Interviewer: This site mixes oily and charged side chains along a helix, next to strands whose backbones can form hydrogen bonds. How does a binder satisfy all that chemistry at once? The target is a peptidase S24/S26A/S26B/S26C domain-containing protein from an Oscillospiraceae bacterium.

Its sequence is: MNNRIYKTTKELTPFIKEMLENNKSVQLTVTGNSMFPLFKHLRDTVTVKKTDDYKKYDIILYLRKNGELVLHRVVKVKDEVFYLCGDNQILIEYPIYKDQIMGKVTSFVRKGKSIKADSFISKFYAVFWCFLLKVRKPVIKALLKIWGFIKR

The starting minibinder, of 90 residues, is: EEDEELIRFRFRIIFGGGGLRDSIDINVVLTEEEFRTLLRLLRRMLRIHLRLEAASRSDSEEYRRLRRMYREARRAIEEYIAELRRRRRQ

Co-folded model of the target and the binder:
Amino acid sequence: MNNRIYKTTKELTPFIKEMLENNKSVQLTVTGNSMFPLFKHLRDTVTVKKTDDYKKYDIILYLRKNGELVLHRVVKVKDEVFYLCGDNQILIEYPIYKDQIMGKVTSFVRKGKSIKADSFISKFYAVFWCFLLKVRKPVIKALLKIWGFIKR
Amino acid sequence: EEDEELIRFRFRIIFGGGGLRDSIDINVVLTEEEFRTLLRLLRRMLRIHLRLEAASRSDSEEYRRLRRMYREARRAIEEYIAELRRRRRQ
Repeated sequence: MNNRIYKTTKELTPFIKEMLENNKSVQLTVTGNSMFPLFKHLRDTVTVKKTDDYKKYDIILYLRKNGELVLHRVVKVKDEVFYLCGDNQILIEYPIYKDQIMGKVTSFVRKGKSIKADSFISKFYAVFWCFLLKVRKPVIKALLKIWGFIKR
Repeated sequence: EEDEELIRFRFRIIFGGGGLRDSIDINVVLTEEEFRTLLRLLRRMLRIHLRLEAASRSDSEEYRRLRRMYREARRAIEEYIAELRRRRRQ
């Protein structure tokens, strides 16, 4: 069941791209837990729209070279390179270029509640969580060892 | 489950512009081939909508033609979804 949902989302990529390139908004169900604790697999939805620029703390939908659609947070922008990290991860993915970015999250439904991405609470969470990135690295590594041992 | 590798497809599309506001809420079970067919229908409808958005309202004949084409594309999707639901009522 979950693998079929992932395949369906991936096969939508050309349509999603055409929608976003034509300034339409697309509502997507979150798959995967890389944005946990903010988003949970198959629970939450995001509304994505293409914009002219992308900044630190934005949550963006981007296309990896292998064709995978990914939803991660911008943790740094330097020299037109985007540095991305999932909220549940410590590895920073770079280089990511603007032509790989399909759009950014403008709003989301979390636990049934609609929240705008530019709200004060969303911005405060993003700043706080990214600040913890440098401190959380060894803690998260330890938890991942324990999690991997317990997790199937 | 199904030997035909059935997929649950849930998707919502919201259109605005061109004097037309519409939304499509899709929740169907389908095969991979049926999914590709549905995507082709959706892409056709989107492209007609984009032409409708680009059309000048001062050219009322082209605008009315595009609206007819959009209604036809929209109905084709609804009919296909109904057919998919009928196929799954085993």

What kind of evidence do we have?

Designer: The structures are computer predictions, as is every effect of a change, and no experiment confirms any of them.

Interviewer: The first candidate changes binder glutamine 90 to glutamate, at a chain end with no stable target contact. What happens?

Designer: It is predicted to be harmless, with no gain either. The glutamate also stays clear of the target, and the start remains our working design.

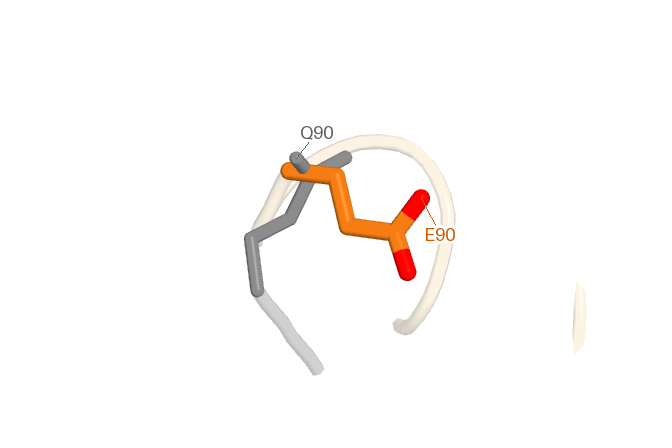
Glutamine 90 to glutamate, with the old side chain gray and the new orange; target residues, blue in these close-ups, are too distant to appear here. Each close-up shows one of several predicted models, with close polar atoms joined by dashes; the description keeps to bonds found in a majority of the models.

Interviewer: What about leucine 46 to glycine, in the binder's first helix? The leucine rests against target Phe15, Glu18 and Met19.

Designer: That is predicted to be very harmful, and the binder no longer has a reliable placement. Removing the side chain probably leaves a gap at the interface, and glycine may also loosen the helix.

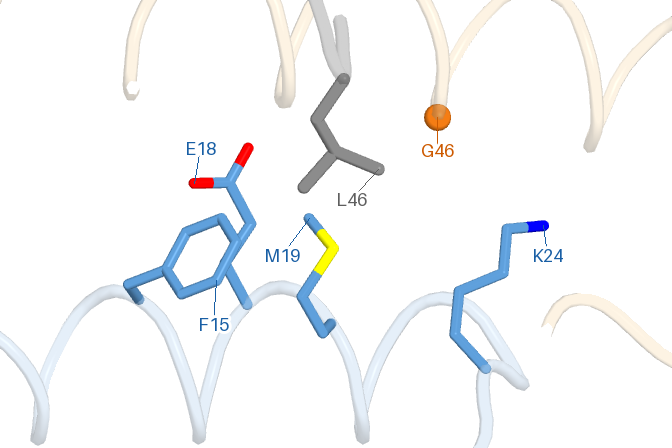
Leucine 46 to glycine, beside target Phe15, Glu18, Met19 and Lys24.

Interviewer: Suppose we pair phenylalanine 15 to tryptophan with leucine 50 to phenylalanine. Binder Phe15, on the first strand, grazes target Met19, while Leu50, on the first helix, meets target Asn22.

Designer: The pair is predicted to be severely harmful. No convincing arrangement emerges. Both side chains grow, so crowding is plausible, but neither can be blamed alone.

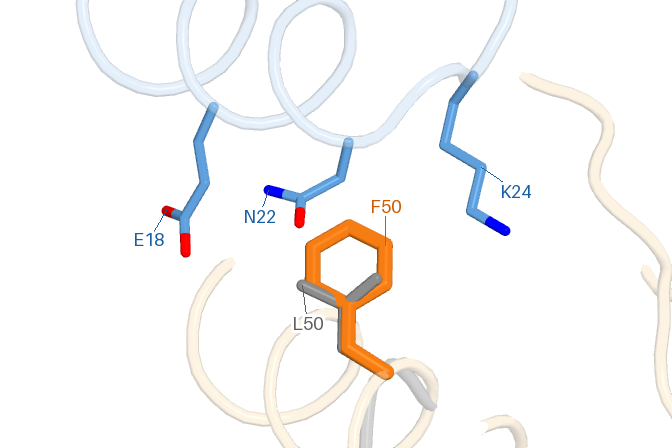
Leucine 50 to phenylalanine, near target Glu18, Asn22 and Lys24.

Interviewer: And leucine 39 to methionine with leucine 42 to isoleucine? These first-helix residues touch target Leu12 and Phe15, respectively.

Designer: Together they are predicted to be harmful, leaving the docking uncertain. Both replacements remain hydrophobic, which suggests that shape matters in at least one position. Isoleucine branches close to the backbone, and methionine is more flexible than leucine.

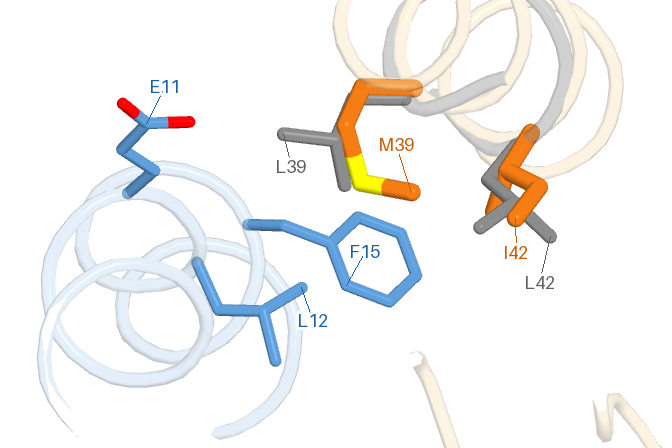
Leucine 39 to methionine and leucine 42 to isoleucine, with target Glu11, Leu12 and Phe15.

Interviewer: Another candidate combines glutamate 2 to glutamine with glutamate 53 to tyrosine. Binder Glu2 has no regular partner, and Glu53, in the first helix, forms a salt bridge with target Lys24.

Designer: This one is predicted to be strongly harmful, with no dependable binding geometry. Tyrosine cannot supply the negative charge that complements the lysine. That seems the likelier cause, though the two changes are not separated.

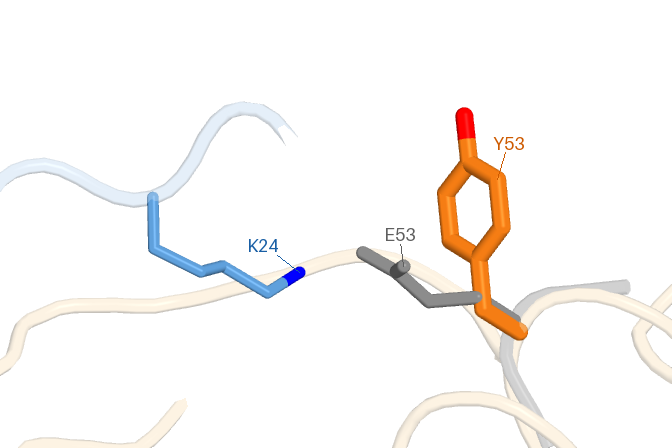
Glutamate 53 to tyrosine, next to target Lys24.

Interviewer: How does arginine 74 to lysine fare? It sits in the binder's second helix, without lasting target contact.

Designer: The swap is predicted to be harmless. Lysine stays out of the interface too. A salt bridge appears elsewhere, between binder Glu32 and target Lys7, but brings no overall advantage.

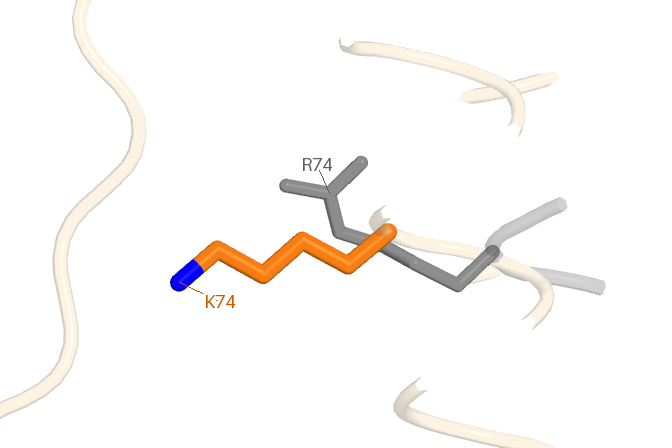
Arginine 74 to lysine, with no target residue near enough to show.

Interviewer: What of glutamate 1 to isoleucine, at the binder's tip, which has no consistent hold on the target?

Designer: It too is predicted to be harmless. The isoleucine finds no partner, although binder Ile7 now meets target Thr8. The working design is still the starting sequence.

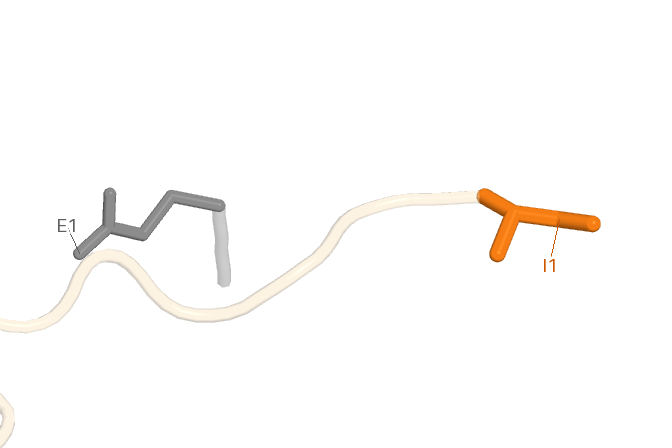
Glutamate 1 to isoleucine, with no target residue in range.

Interviewer: On the binder's first strand, Ile14 just brushes target Ser25. What does isoleucine 14 to phenylalanine do?

Designer: It is predicted to be helpful, and it enters the working design. Phe14 lies against target Ser25, and their backbones share a hydrogen bond. The ring may help settle the strands together, showing how a side chain can encourage a bond that it does not make itself.

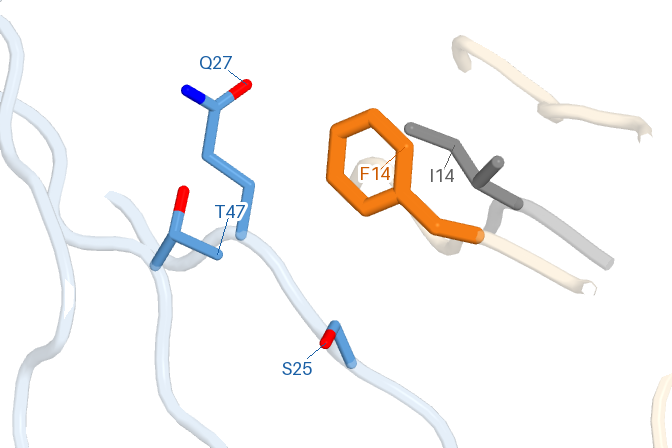
Isoleucine 14 to phenylalanine, alongside target Ser25, Gln27 and Thr47.

Interviewer: On that same strand, take isoleucine 13 to leucine with glycine 16 to glutamate. Ile13 nestles against target Phe15, Met19 and Val26, and the backbone of Gly16 hydrogen bonds to target Lys24.

Designer: The combination is predicted to be helpful, so both are carried forward. Leu13 keeps the same hydrophobic partners, while Glu16 only skims target Lys24. Among other adjustments, binder Glu5 gains a salt bridge with target Lys7, and binder Ile7 and Phe35 reach target Thr9. Leucine may fit the oily patch better, but the credit belongs to the pair.

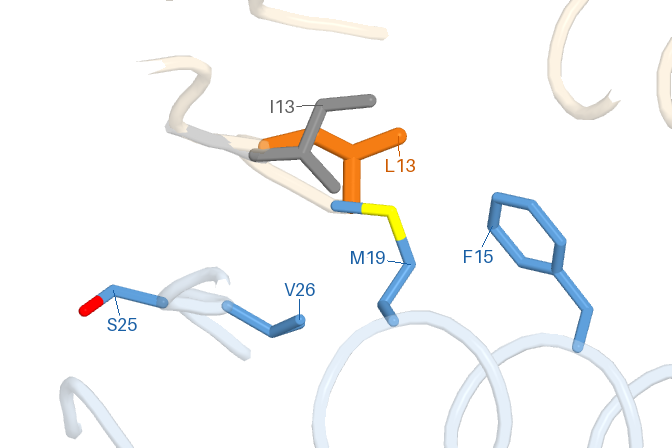
Isoleucine 13 to leucine, among target Phe15, Met19, Ser25 and Val26.

Interviewer: And phenylalanine 9 to glutamine? That first-strand ring leans on target Leu12 and Phe15.

Designer: The change is predicted to be helpful and joins the working design. Gln9 makes only glancing contact with target Thr9 and Leu12. Binder Phe14 gains target Val26 and binder Glu32 gains target Glu11, while binder Phe11 loses several hydrophobic partners. Perhaps removing the ring lets the surfaces resettle, but the contacts do not clearly explain the benefit.

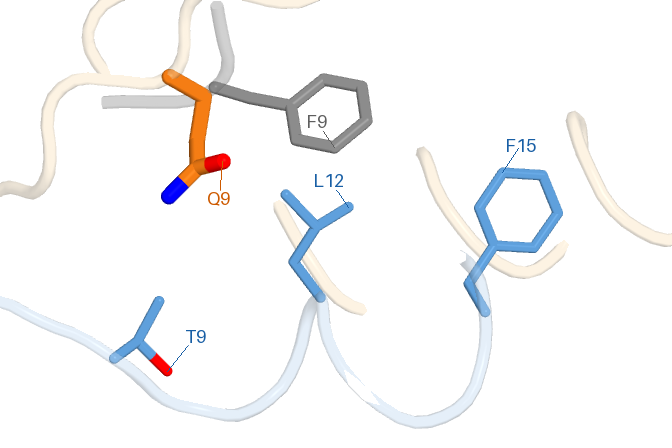
Phenylalanine 9 to glutamine, near target Thr9, Leu12 and Phe15.

Interviewer: Consider phenylalanine 14 to valine with valine 29 to tyrosine. Binder Phe14 now covers target Ser25, Val26 and Gln27, and Val29, on the second strand, touches target Tyr6.

Designer: That candidate is predicted to be harmful. Val14 retains the contact and backbone bond with target Ser25 but misses the other partners. Tyr29 leaves target Tyr6 and scarcely reaches target Asn3. Lost packing at either position could be responsible.

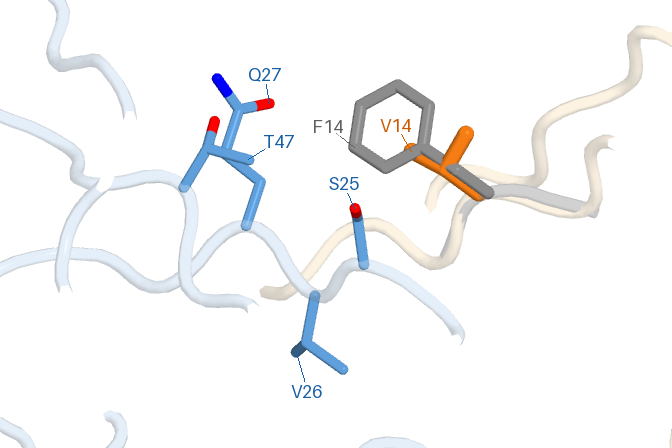
Phenylalanine 14 to valine, with target Ser25, Val26, Gln27 and Thr47.

Interviewer: Binder Glu4, early in the first strand, makes backbone hydrogen bonds with target Asn3 and Ile5. What follows from glutamate 4 to glutamine?

Designer: It is predicted to be harmless, and is not kept. Gln4 has no persistent contact, and binder Leu6 parts from target Arg4, so this end of the strand pairing may contribute little.

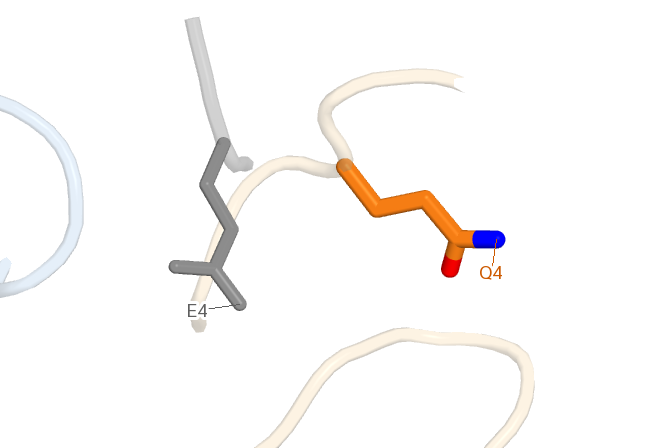
Glutamate 4 to glutamine, with no target residue close enough to draw.

Interviewer: What about binder phenylalanine 15 to arginine? In the working design, the ring sits against target Met19.

Designer: Arginine is predicted to be highly harmful, and the complex loses any trustworthy arrangement. A charged group probably suits the nonpolar methionine poorly. The earlier tryptophan candidate hints that size matters too, although it carries a second change.

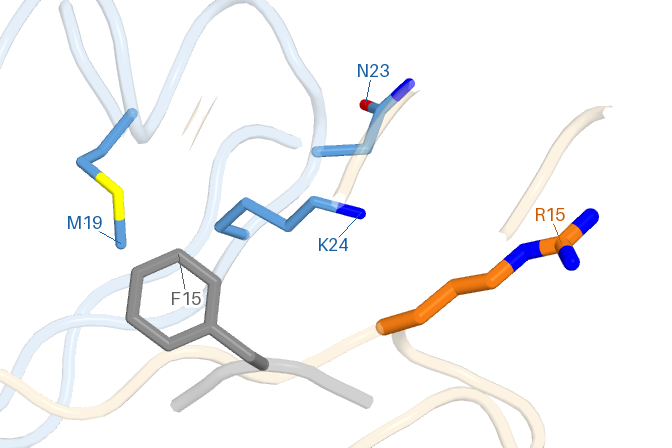
Phenylalanine 15 to arginine, beside target Met19, Asn23 and Lys24.

Interviewer: Return to binder Glu4 and its backbone bonds with target Asn3 and Ile5. How about glutamate 4 to aspartate?

Designer: The shorter acid is predicted to be harmless, and glutamate stays. The same contacts disappear as with glutamine, again suggesting that they are dispensable.

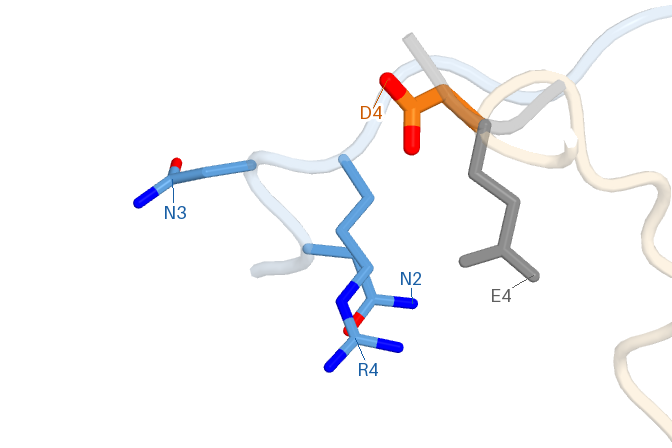
Glutamate 4 to aspartate, near target Asn2, Asn3 and Arg4.

Interviewer: Now pair glutamate 5 to isoleucine with leucine 46 to glutamate. On the binder's strand, Glu5 forms a salt bridge with target Lys7; on its helix, Leu46 contacts target Glu18, Met19 and Lys24.

Designer: Overall the pair is predicted to be harmless, and neither is adopted. Ile5 still touches target Lys7, without the bridge. Glu46 lies along target Met19, Asn22 and Lys24 and hydrogen bonds to Asn22, but approaches the like charge of target Glu18. Gains and losses may cancel. Unlike glycine, glutamate has a carbon chain that could fill part of leucine's space.

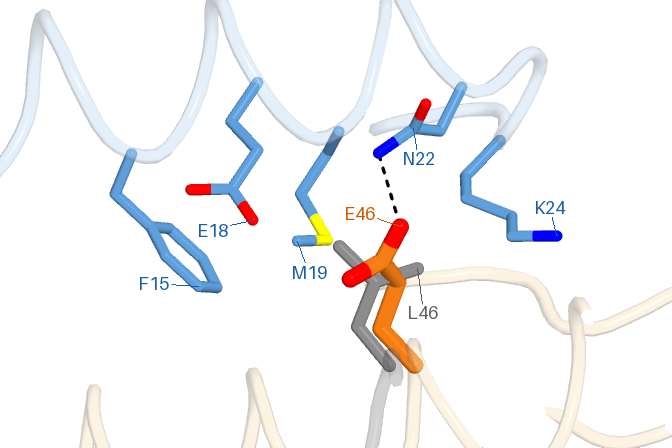
Leucine 46 to glutamate, among target Phe15, Glu18, Met19, Asn22 and Lys24.

Interviewer: And phenylalanine 11 to leucine, on the binder's first strand, where the ring touches target Leu12?

Designer: It is predicted to be harmless, and the working design stands. Leu11 reaches target Leu12, Ile16 and Leu28, but the binder shifts, with its Glu5 leaving target Lys7 for target Leu42. The similar result may therefore reflect a different fit, and need not mean the side chains are interchangeable.

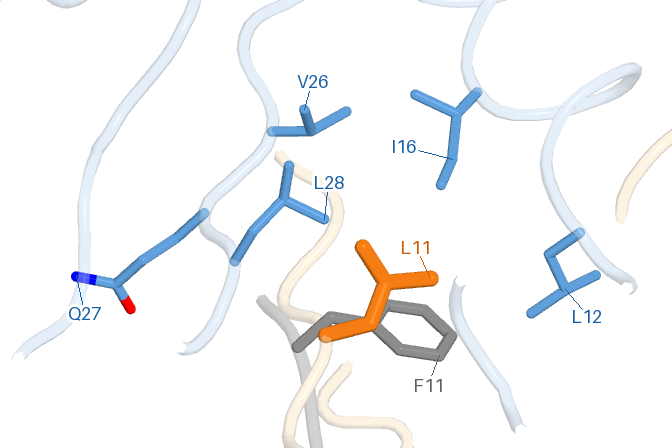
Phenylalanine 11 to leucine, with target Leu12, Ile16, Val26, Gln27 and Leu28.

Interviewer: Which design comes out best overall?

Designer: The one carrying phenylalanine 9 to glutamine, isoleucine 13 to leucine, isoleucine 14 to phenylalanine and glycine 16 to glutamate. Its interface is confidently modelled and predicted to be far better than that of the start.

Its sequence is: EEDEELIRQRFRLFFEGGGLRDSIDINVVLTEEEFRTLLRLLRRMLRIHLRLEAASRSDSEEYRRLRRMYREARRAIEEYIAELRRRRRQ

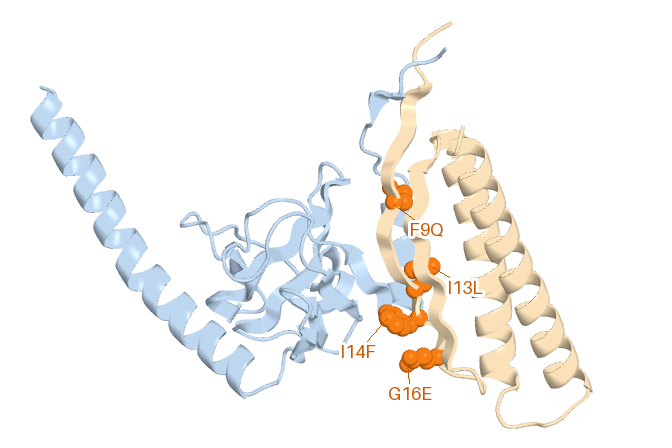
The whole final complex, with the target pale blue, the binder pale orange and side chains that differ from the start as orange spheres.

Interviewer: So what does this target want from a binder?

Designer: The predictions favor a strand and a helix acting together. The binder's strand pairs its backbone with target Ile5, Lys7, Ser25 and Gln27. It does best with phenylalanine at 14 along the target strand, phenylalanine at 15 against target Met19, and glutamine in place of the ring at 9. Leucine at 13, favored jointly with glutamate at 16, covers the patch of target Phe15, Met19 and Val26.

On the binder's helix, they favor keeping leucines at 39 and 42 against target Phe15, a side chain with some reach at 46, leucine at 50, and an acid at 53 facing target Lys24, though most of that evidence comes from paired changes. They argue against glycine at 46, arginine at 15, enlarging 15 and 50 together, and combining valine at 14 with tyrosine at 29. The changes at the binder's very tips and at positions 4 and 74 offer no predicted gain.